Side-chain changes in a minibinder against the Devosia toxin RelE1

The target was toxin RelE1 from Devosia, and the starting design was a helical minibinder of 92 residues. All structures and outcomes here came from computation, and none was measured in an experiment.

Target sequence: MPHLAYTDQALRDLQRLRAFLLVKNLRAAARAGETILSYLDALETAPEIGRPLDAKRRELVIPFSNGGYVALYEYLPLENLIVVQSIRHQNEISGG

Starting binder sequence: SSDGELLSEEKVRRTMKRLALIDLMILVYVLGKKNGISEEKIFERIYKLKEEMENGIYENPDEVIEEVVDKIEDEEIEEKFIRVFEEIEEEE

Modelled complex:
Amino acid sequence: MPHLAYTDQALRDLQRLRAFLLVKNLRAAARAGETILSYLDALETAPEIGRPLDAKRRELVIPFSNGGYVALYEYLPLENLIVVQSIRHQNEISGG
Amino acid sequence: SSDGELLSEEKVRRTMKRLALIDLMILVYVLGKKNGISEEKIFERIYKLKEEMENGIYENPDEVIEEVVDKIEDEEIEEKFIRVFEEIEEEE
Repeated sequence: MPHLAYTDQALRDLQRLRAFLLVKNLRAAARAGETILSYLDALETAPEIGRPLDAKRRELVIPFSNGGYVALYEYLPLENLIVVQSIRHQNEISGG
Repeated sequence: SSDGELLSEEKVRRTMKRLALIDLMILVYVLGKKNGISEEKIFERIYKLKEEMENGIYENPDEVIEEVVDKIEDEEIEEKFIRVFEEIEEEE
């Protein structure tokens, strides 16, 4: 199984997304982190389940409540590695 | 291909668990203040939660948060929680 790793940006995104939900409700904030991490863990078993975005990157859609998240990742089979590069809410302005 | 500092799954989960514990501690503070509990007793409980996290007693602080929030369902508490959370972030 490939190893799952995260960039600093992906960790900052997780922190930001949790904090954004705290503004809405505590229960949603408490659930979001584990939901995202559980979906990302599935990449170790099914590294190609995300949609190809370009030559290098794939998108994993993570359903949650009334919306969801999109994780951008790269599968590096020769390195036996999956790198989660960024995570965003489905309604966020792209690029950031 | 990169030798940059990638974060292991374990480190990310540990960081997110620590953030969840901080949120749980804030929730305990807000609940205690709303219910007229002395700050001394509130901080005693918060200190114990931190100790329990360090000793690995909690597997998932968010499950505890969900249980507490489900029992309360109080919009006034949620607003106070957000306010206290923001004050702690500013001290950093």

The binder's N-terminal loop lay against a target strand, with binder Leu7 forming a backbone hydrogen bond to target Tyr6. Its first helix ran across the target's helical face, meeting Leu11, Leu14, Gln15, Arg18, Leu22, Leu37 and Asp41. Its third and fourth helices covered the region around target Leu22, Val23, Leu26, Arg27, Ala30 and Arg31. Each step below was made on the current lead, the best design up to that point, and compared with it.

1. In the binder's third helix, glutamate 67 was changed to valine and valine 69 to leucine. Glu67 had no lasting contact with the target, while Val69 rested against target Leu26. The variant ranked about level with the starting design, which remained the current lead. Leu69 kept the Leu26 contact and also reached target Arg27, adding a backbone hydrogen bond, and Val67 stayed out of the interface. The extra contact brought no net gain in this pairing.

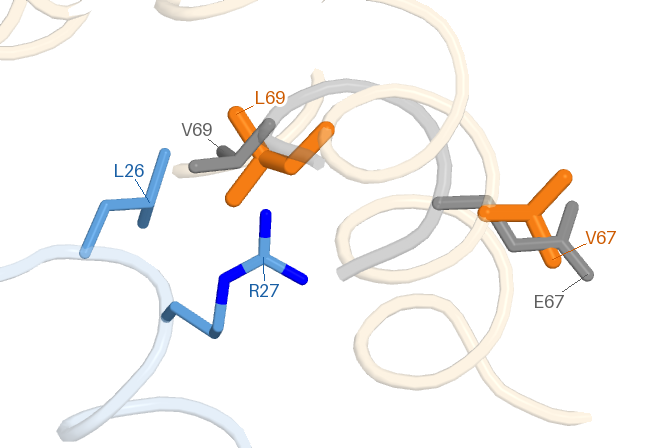
Valine 69 to leucine and glutamate 67 to valine, with old side chains in gray, new ones in orange, and target Leu26 and Arg27 in blue. The close-ups each come from a single predicted structure, whose polar contacts are dashed; a bond that most other predictions lack is treated as absent in the text.

2. This step changed binder leucine 6 to isoleucine and valine 12 to isoleucine. Leu6, in the loop, sat against target Ala5, Thr7 and Val83, and Val12, in the first helix, touched target Tyr6. Predicted affinity was far lower, and both changes were dropped. The binder could no longer be placed reliably, so there were no new contacts to inspect. Since both changes preserved hydrophobic character, the result suggested that shape mattered at one or both sites.

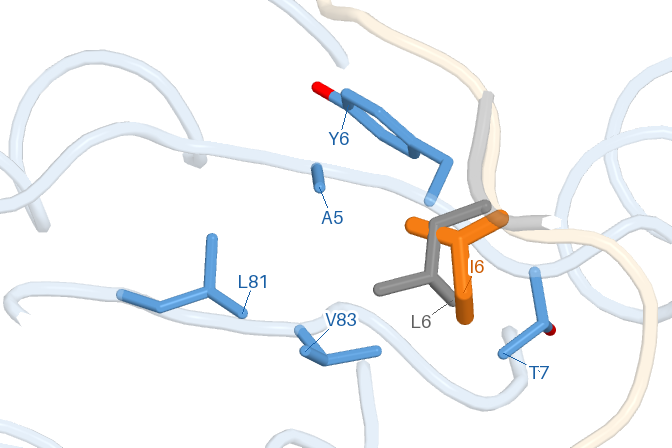
Leucine 6 to isoleucine, shown with target Ala5, Tyr6, Thr7, Leu81 and Val83.

3. Binder glutamate 5 was changed to alanine and leucine 27 to phenylalanine. Glu5, in the loop, only grazed target Asp8, and Leu27, in the first helix, only grazed target Leu26. The design ranked far worse and had no dependable placement. Such light contacts did not explain the loss, although the larger ring might have disturbed the binder's own helix packing.

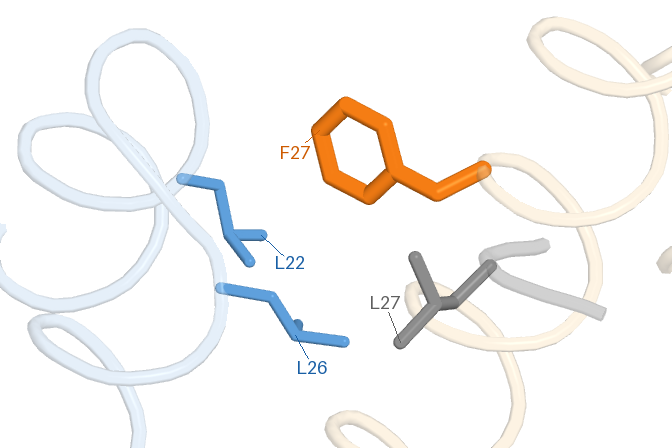
Leucine 27 to phenylalanine near target Leu22 and Leu26.

4. The next changes were binder leucine 6 to glycine and glutamate 78 to aspartate. Leu6 covered target Ala5, Thr7 and Val83, while Glu78, in the fourth helix, brushed target Leu26. The modelled interface deteriorated sharply, leaving no well-defined complex. Glycine removes the side chain and makes a loop more flexible, which was a plausible cause, but its effect could not be separated from that of Asp78.

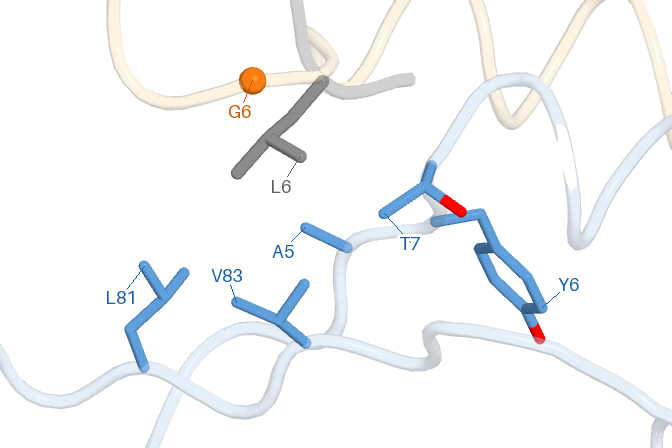
Leucine 6 to glycine beside target Ala5, Thr7 and Val83.

5. Binder arginine 13 was changed to asparagine and aspartate 62 to glutamate. From the first helix, Arg13 lay along target Leu37 and formed a salt bridge with target Asp41. From the third, Asp62 paired with target Arg18 and touched target Ala30. The variant was expected to be a much weaker binder, and its position on the target was uncertain. Asparagine has neither the reach nor the charge of arginine, and the longer glutamate may have put its charge in an unsuitable place.

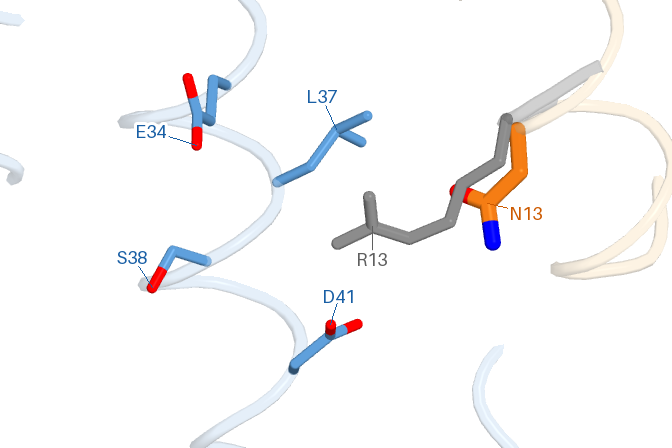
Arginine 13 to asparagine with target Glu34, Leu37, Ser38 and Asp41.

6. Here binder leucine 7 went to threonine and aspartate 62 to asparagine. Besides its backbone hydrogen bond, Leu7 leaned on target Tyr6 and Leu11, while Asp62 met target Arg18 and Ala30. The pair was predicted to destabilize the complex greatly, and no trustworthy arrangement emerged. A smaller, polar residue at position 7 probably covered the nonpolar patch poorly, and the charge facing Arg18 was removed at the same time.

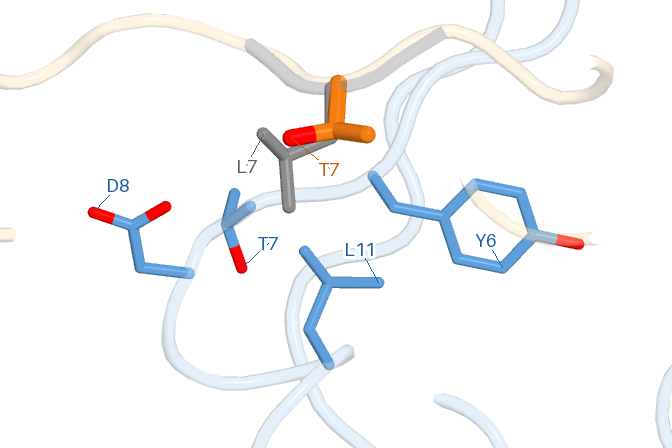
Leucine 7 to threonine alongside target Tyr6, Thr7, Asp8 and Leu11.

7. Binder leucine 7 was changed to methionine and valine 12 to alanine. Both old residues touched target Tyr6, and Leu7 also touched target Leu11. This design ranked far below the current lead, with its docking unresolved. A more flexible side chain combined with a smaller one may have loosened the fit around the tyrosine ring.

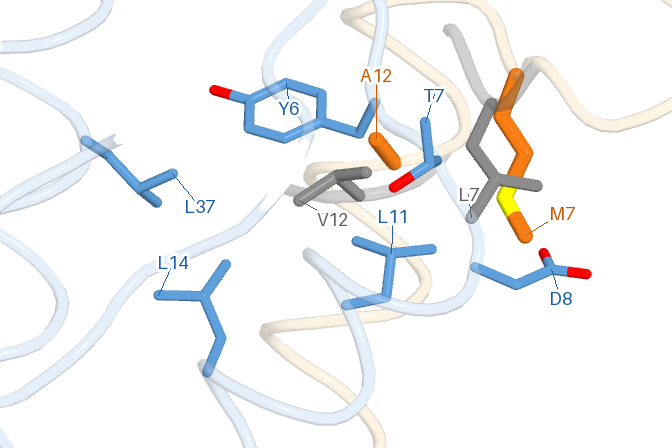
Leucine 7 to methionine and valine 12 to alanine, with target Tyr6, Leu11, Leu14 and Leu37.

8. In the binder's first helix, glutamate 9 was changed to lysine and leucine 19 to phenylalanine. Glu9 sat near the like charges of target Asp41 and Glu44, and Leu19 contacted target Gln15. Predicted affinity fell steeply. Lys9 formed a salt bridge with Glu44 and touched target Leu4, Phe19 stayed on Gln15, and binder Met16 reached target Leu37. However, the binder shifted, so that its Asp62 lost target Arg18, and its Asp62 and Ile65 both left target Ala30. The local gains apparently did not pay for those losses, and either change could have caused the shift.

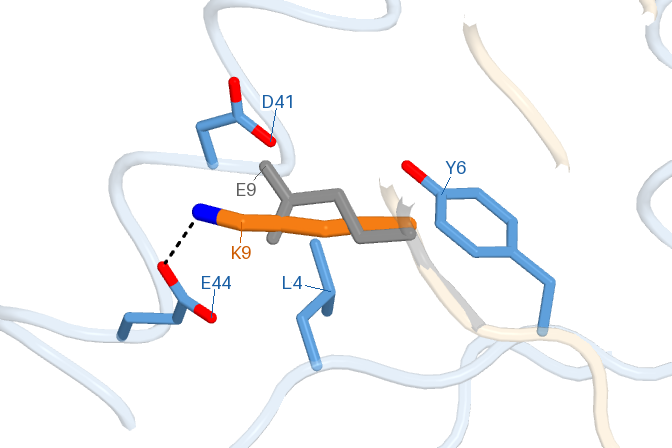
Glutamate 9 to lysine among target Leu4, Tyr6, Asp41 and Glu44.

9. This step took binder glutamate 5 to asparagine and aspartate 62 to asparagine. Glu5 lightly contacted target Asp8, and Asp62 bridged to target Arg18 beside target Ala30. The variant ranked worse. Asn5 skimmed target Tyr6, Thr7 and Asp8, while Asn62 kept Ala30 but lost the salt bridge. That loss was the likeliest cost, and a new bridge between binder Glu66 and target Arg31 did not appear to make up for it.

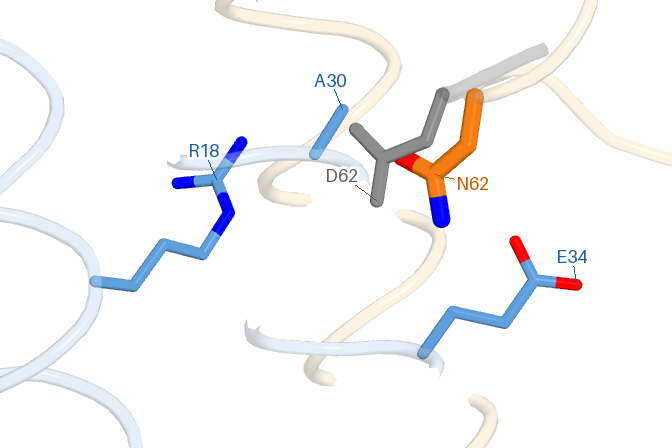
Aspartate 62 to asparagine with target Arg18, Ala30 and Glu34.

10. Binder leucine 6 was changed to valine and alanine 20 to valine. Leu6 occupied the patch formed by target Ala5, Thr7 and Val83, and Ala20, in the first helix, just reached target Arg18. A much weaker binder was predicted, without a reliable bound position. Valine may have been too short at position 6, or too bulky next to Arg18 at position 20.

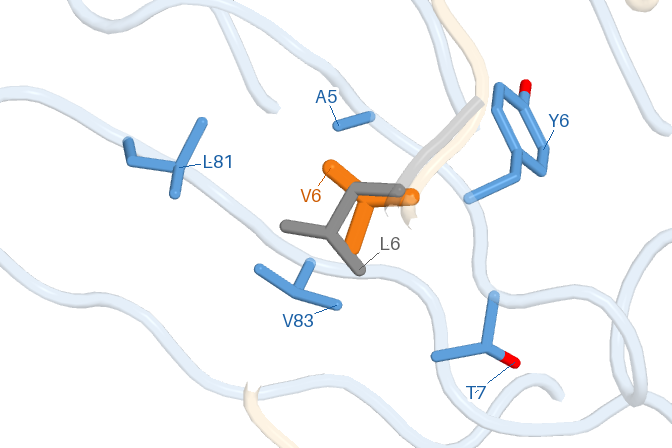
Leucine 6 to valine, shown against target Ala5, Thr7 and Val83.

11. The changes were binder aspartate 23 to asparagine and aspartate 62 to glutamate. Both aspartates formed salt bridges with target Arg18. Asp23, in the first helix, also touched target Leu22, and Asp62 touched target Ala30. The modelled interface deteriorated severely, and the binder's placement became unclear. Neutralizing one acid while lengthening the other probably upset the arrangement around the arginine.

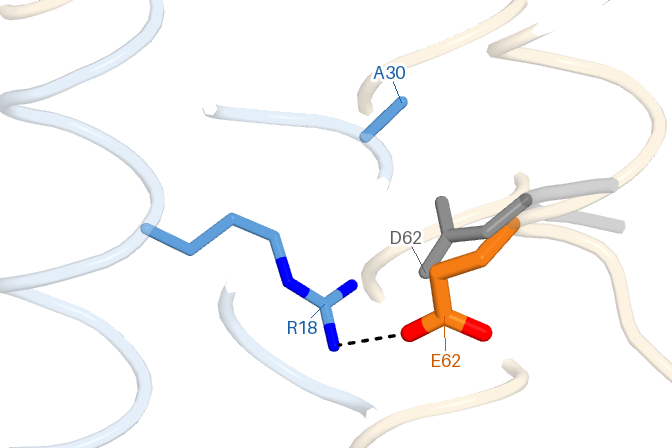
Aspartate 62 to glutamate next to target Arg18 and Ala30.

12. Binder serine 38 was changed to glycine and valine 69 to leucine. Ser38 lay in a loop without persistent target contact, and Val69 touched target Leu26. The design ranked better and became the current lead, carrying both changes forward. Leu69 again added contact and a backbone hydrogen bond with target Arg27, while Gly38 stayed clear of the target. The same leucine had brought no gain in step 1, so these contacts alone did not explain the result. Glycine may have eased the loop, or Val67 may have masked a benefit earlier.

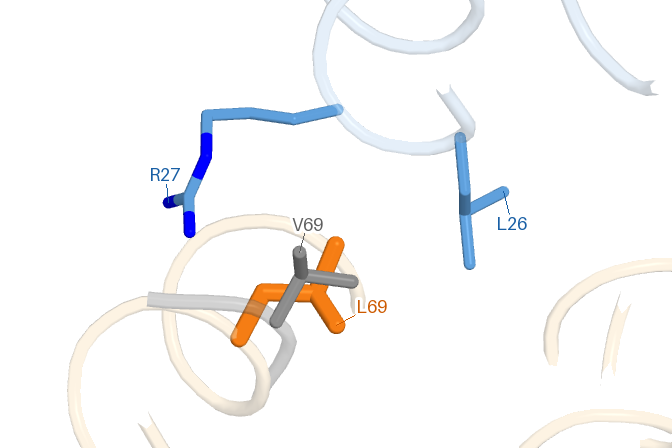
Valine 69 to leucine beside target Leu26 and Arg27.

13. On that design, binder arginine 13 was changed to leucine and alanine 20 to valine. Arg13 engaged target Leu37 and Asp41, and Ala20 had marginal contact with target Arg18. Predicted affinity was much lower, and no credible complex was found. Leucine cannot form the salt bridge to Asp41, which may have mattered, but Val20 had also been part of the large loss in step 10 and remained a suspect.

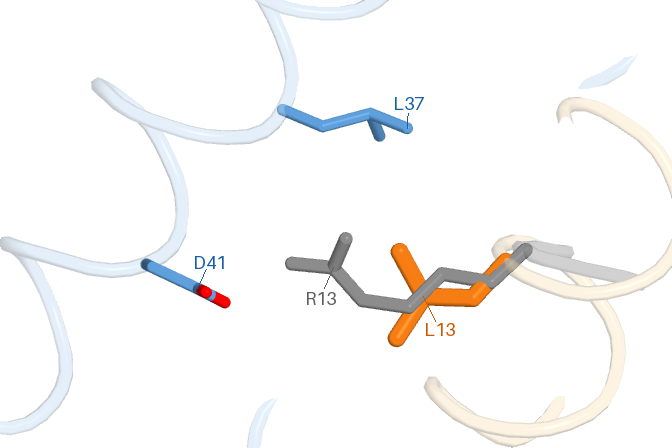
Arginine 13 to leucine with target Leu37 and Asp41.

14. Binder glutamate 9 went to proline and glutamate 66 to leucine. Glu9 was close to the acidic target residues Asp41 and Glu44. In the current lead, Glu66 of the third helix lay against target Arg31 and formed a salt bridge with it. The changes were predicted to stabilize the complex, and both were kept in the new current lead. Pro9 nestled against target Leu4 and Tyr6, while Leu66 gave up the salt bridge but contacted target Arg27, Ala30 and Arg31. Proline probably relieved charge repulsion and is often tolerated at the start of a helix, and leucine suits the nonpolar stems of arginines. Either or both could have supplied the gain.

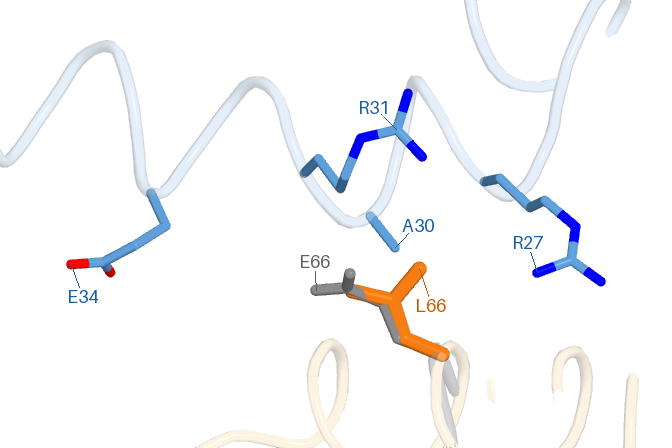
Glutamate 66 to leucine among target Arg27, Ala30, Arg31 and Glu34.

15. This step changed binder serine 8 to alanine and leucine 69 to methionine. Ser8, in the loop, brushed target Tyr6, and Leu69 contacted target Leu26 and Arg27. Predicted affinity was essentially unchanged, so the current lead stood. Ala8 made no lasting contact, Met69 reproduced the leucine's contacts and hydrogen bond, and binder Glu78 settled against target Leu26. Position 69 seemed to accept either long nonpolar side chain.

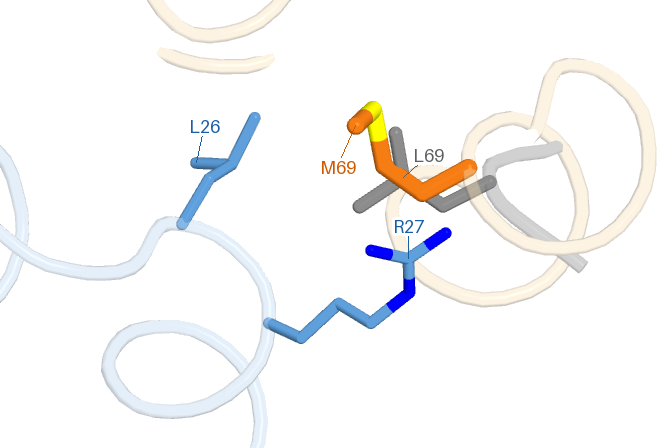
Leucine 69 to methionine near target Leu26 and Arg27.

16. Binder threonine 15 was changed to valine and aspartate 70 to asparagine. Thr15, in the first helix, touched target Leu11, and Asp70, in the third, formed a salt bridge with target Arg27. The variant ranked about the same and was not adopted. Val15, similar in shape to threonine, kept the Leu11 contact, and Asn70 hydrogen-bonded to Arg27. A neutral partner appeared adequate for this arginine, unless the two changes offset each other.

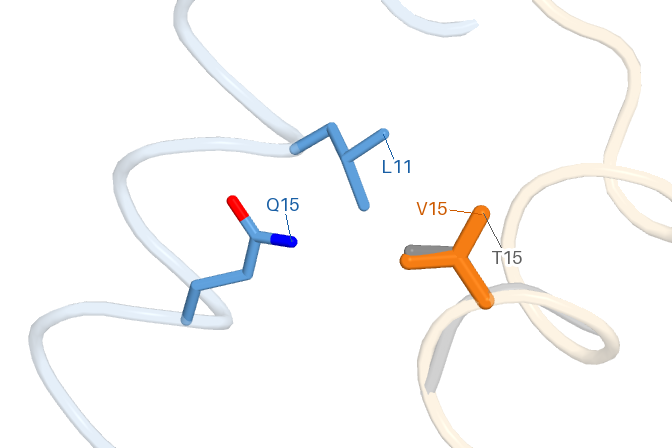
Threonine 15 to valine with target Leu11 and Gln15.

17. Binder aspartate 23 was changed to tryptophan and phenylalanine 81 to leucine. Asp23 paired with target Arg18 and touched target Leu22, while Phe81, in the fourth helix, covered target Leu22 and Leu26. The result was expected to be a weaker binder and was set aside. Trp23 reached Leu22 and Leu26 but lost the salt bridge, and Leu81 held only Leu26. Binder Ile82 gained contact with Leu26, whereas binder Ile65 lost it and binder Phe85 lost target Val23. The rearranged nonpolar contacts probably could not replace the charge pair and the original fit.

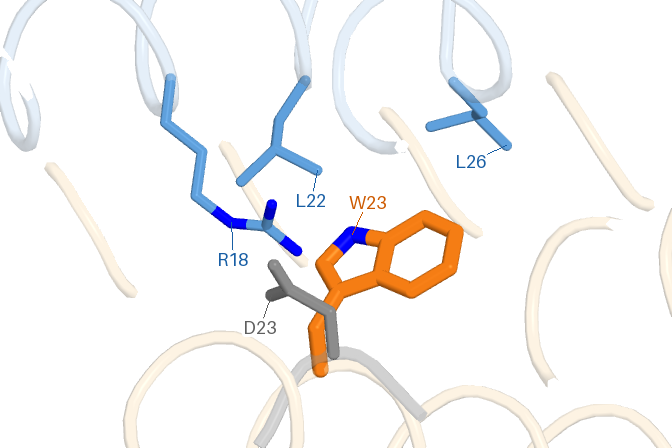
Aspartate 23 to tryptophan with target Arg18, Leu22 and Leu26.

The best design overall came from step 14. It carried glutamate 9 to proline, serine 38 to glycine, glutamate 66 to leucine and valine 69 to leucine. It ranked far better than the start, and its interface was predicted with confidence.

Final binder sequence: SSDGELLSPEKVRRTMKRLALIDLMILVYVLGKKNGIGEEKIFERIYKLKEEMENGIYENPDEVILEVLDKIEDEEIEEKFIRVFEEIEEEE

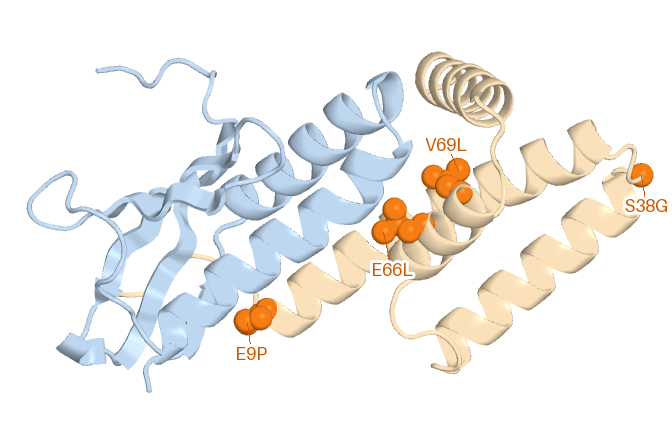
The whole final complex, with the target in pale blue, the binder in pale orange, and side chains that differ from the start as orange spheres.

At the target strand around Tyr6, the predictions favored keeping binder Leu6, Leu7 and Val12, with proline at position 9 in place of an acid. Across the target helices, they favored binder Arg13 facing target Asp41, and aspartates at binder positions 23 and 62 facing target Arg18. Over the target surface from Leu22 to Arg31, the preferred design offered nonpolar side chains: Ile65, Leu66, leucine or methionine at 69, Phe81, Ile82 and Phe85. Binder position 15 tolerated threonine or valine, and position 70 aspartate or asparagine.

Because changes came in pairs, advice on any single position remained an inference. With that limit, the predictions argued against reshaping or shrinking the binder's nonpolar residues at the strand, replacing its Arg13, neutralizing or lengthening the acids around target Arg18, and adding bulk at binder positions 19, 20 or 27. They also disfavored gaining a new salt bridge at the price of shifting the binder off its existing contacts.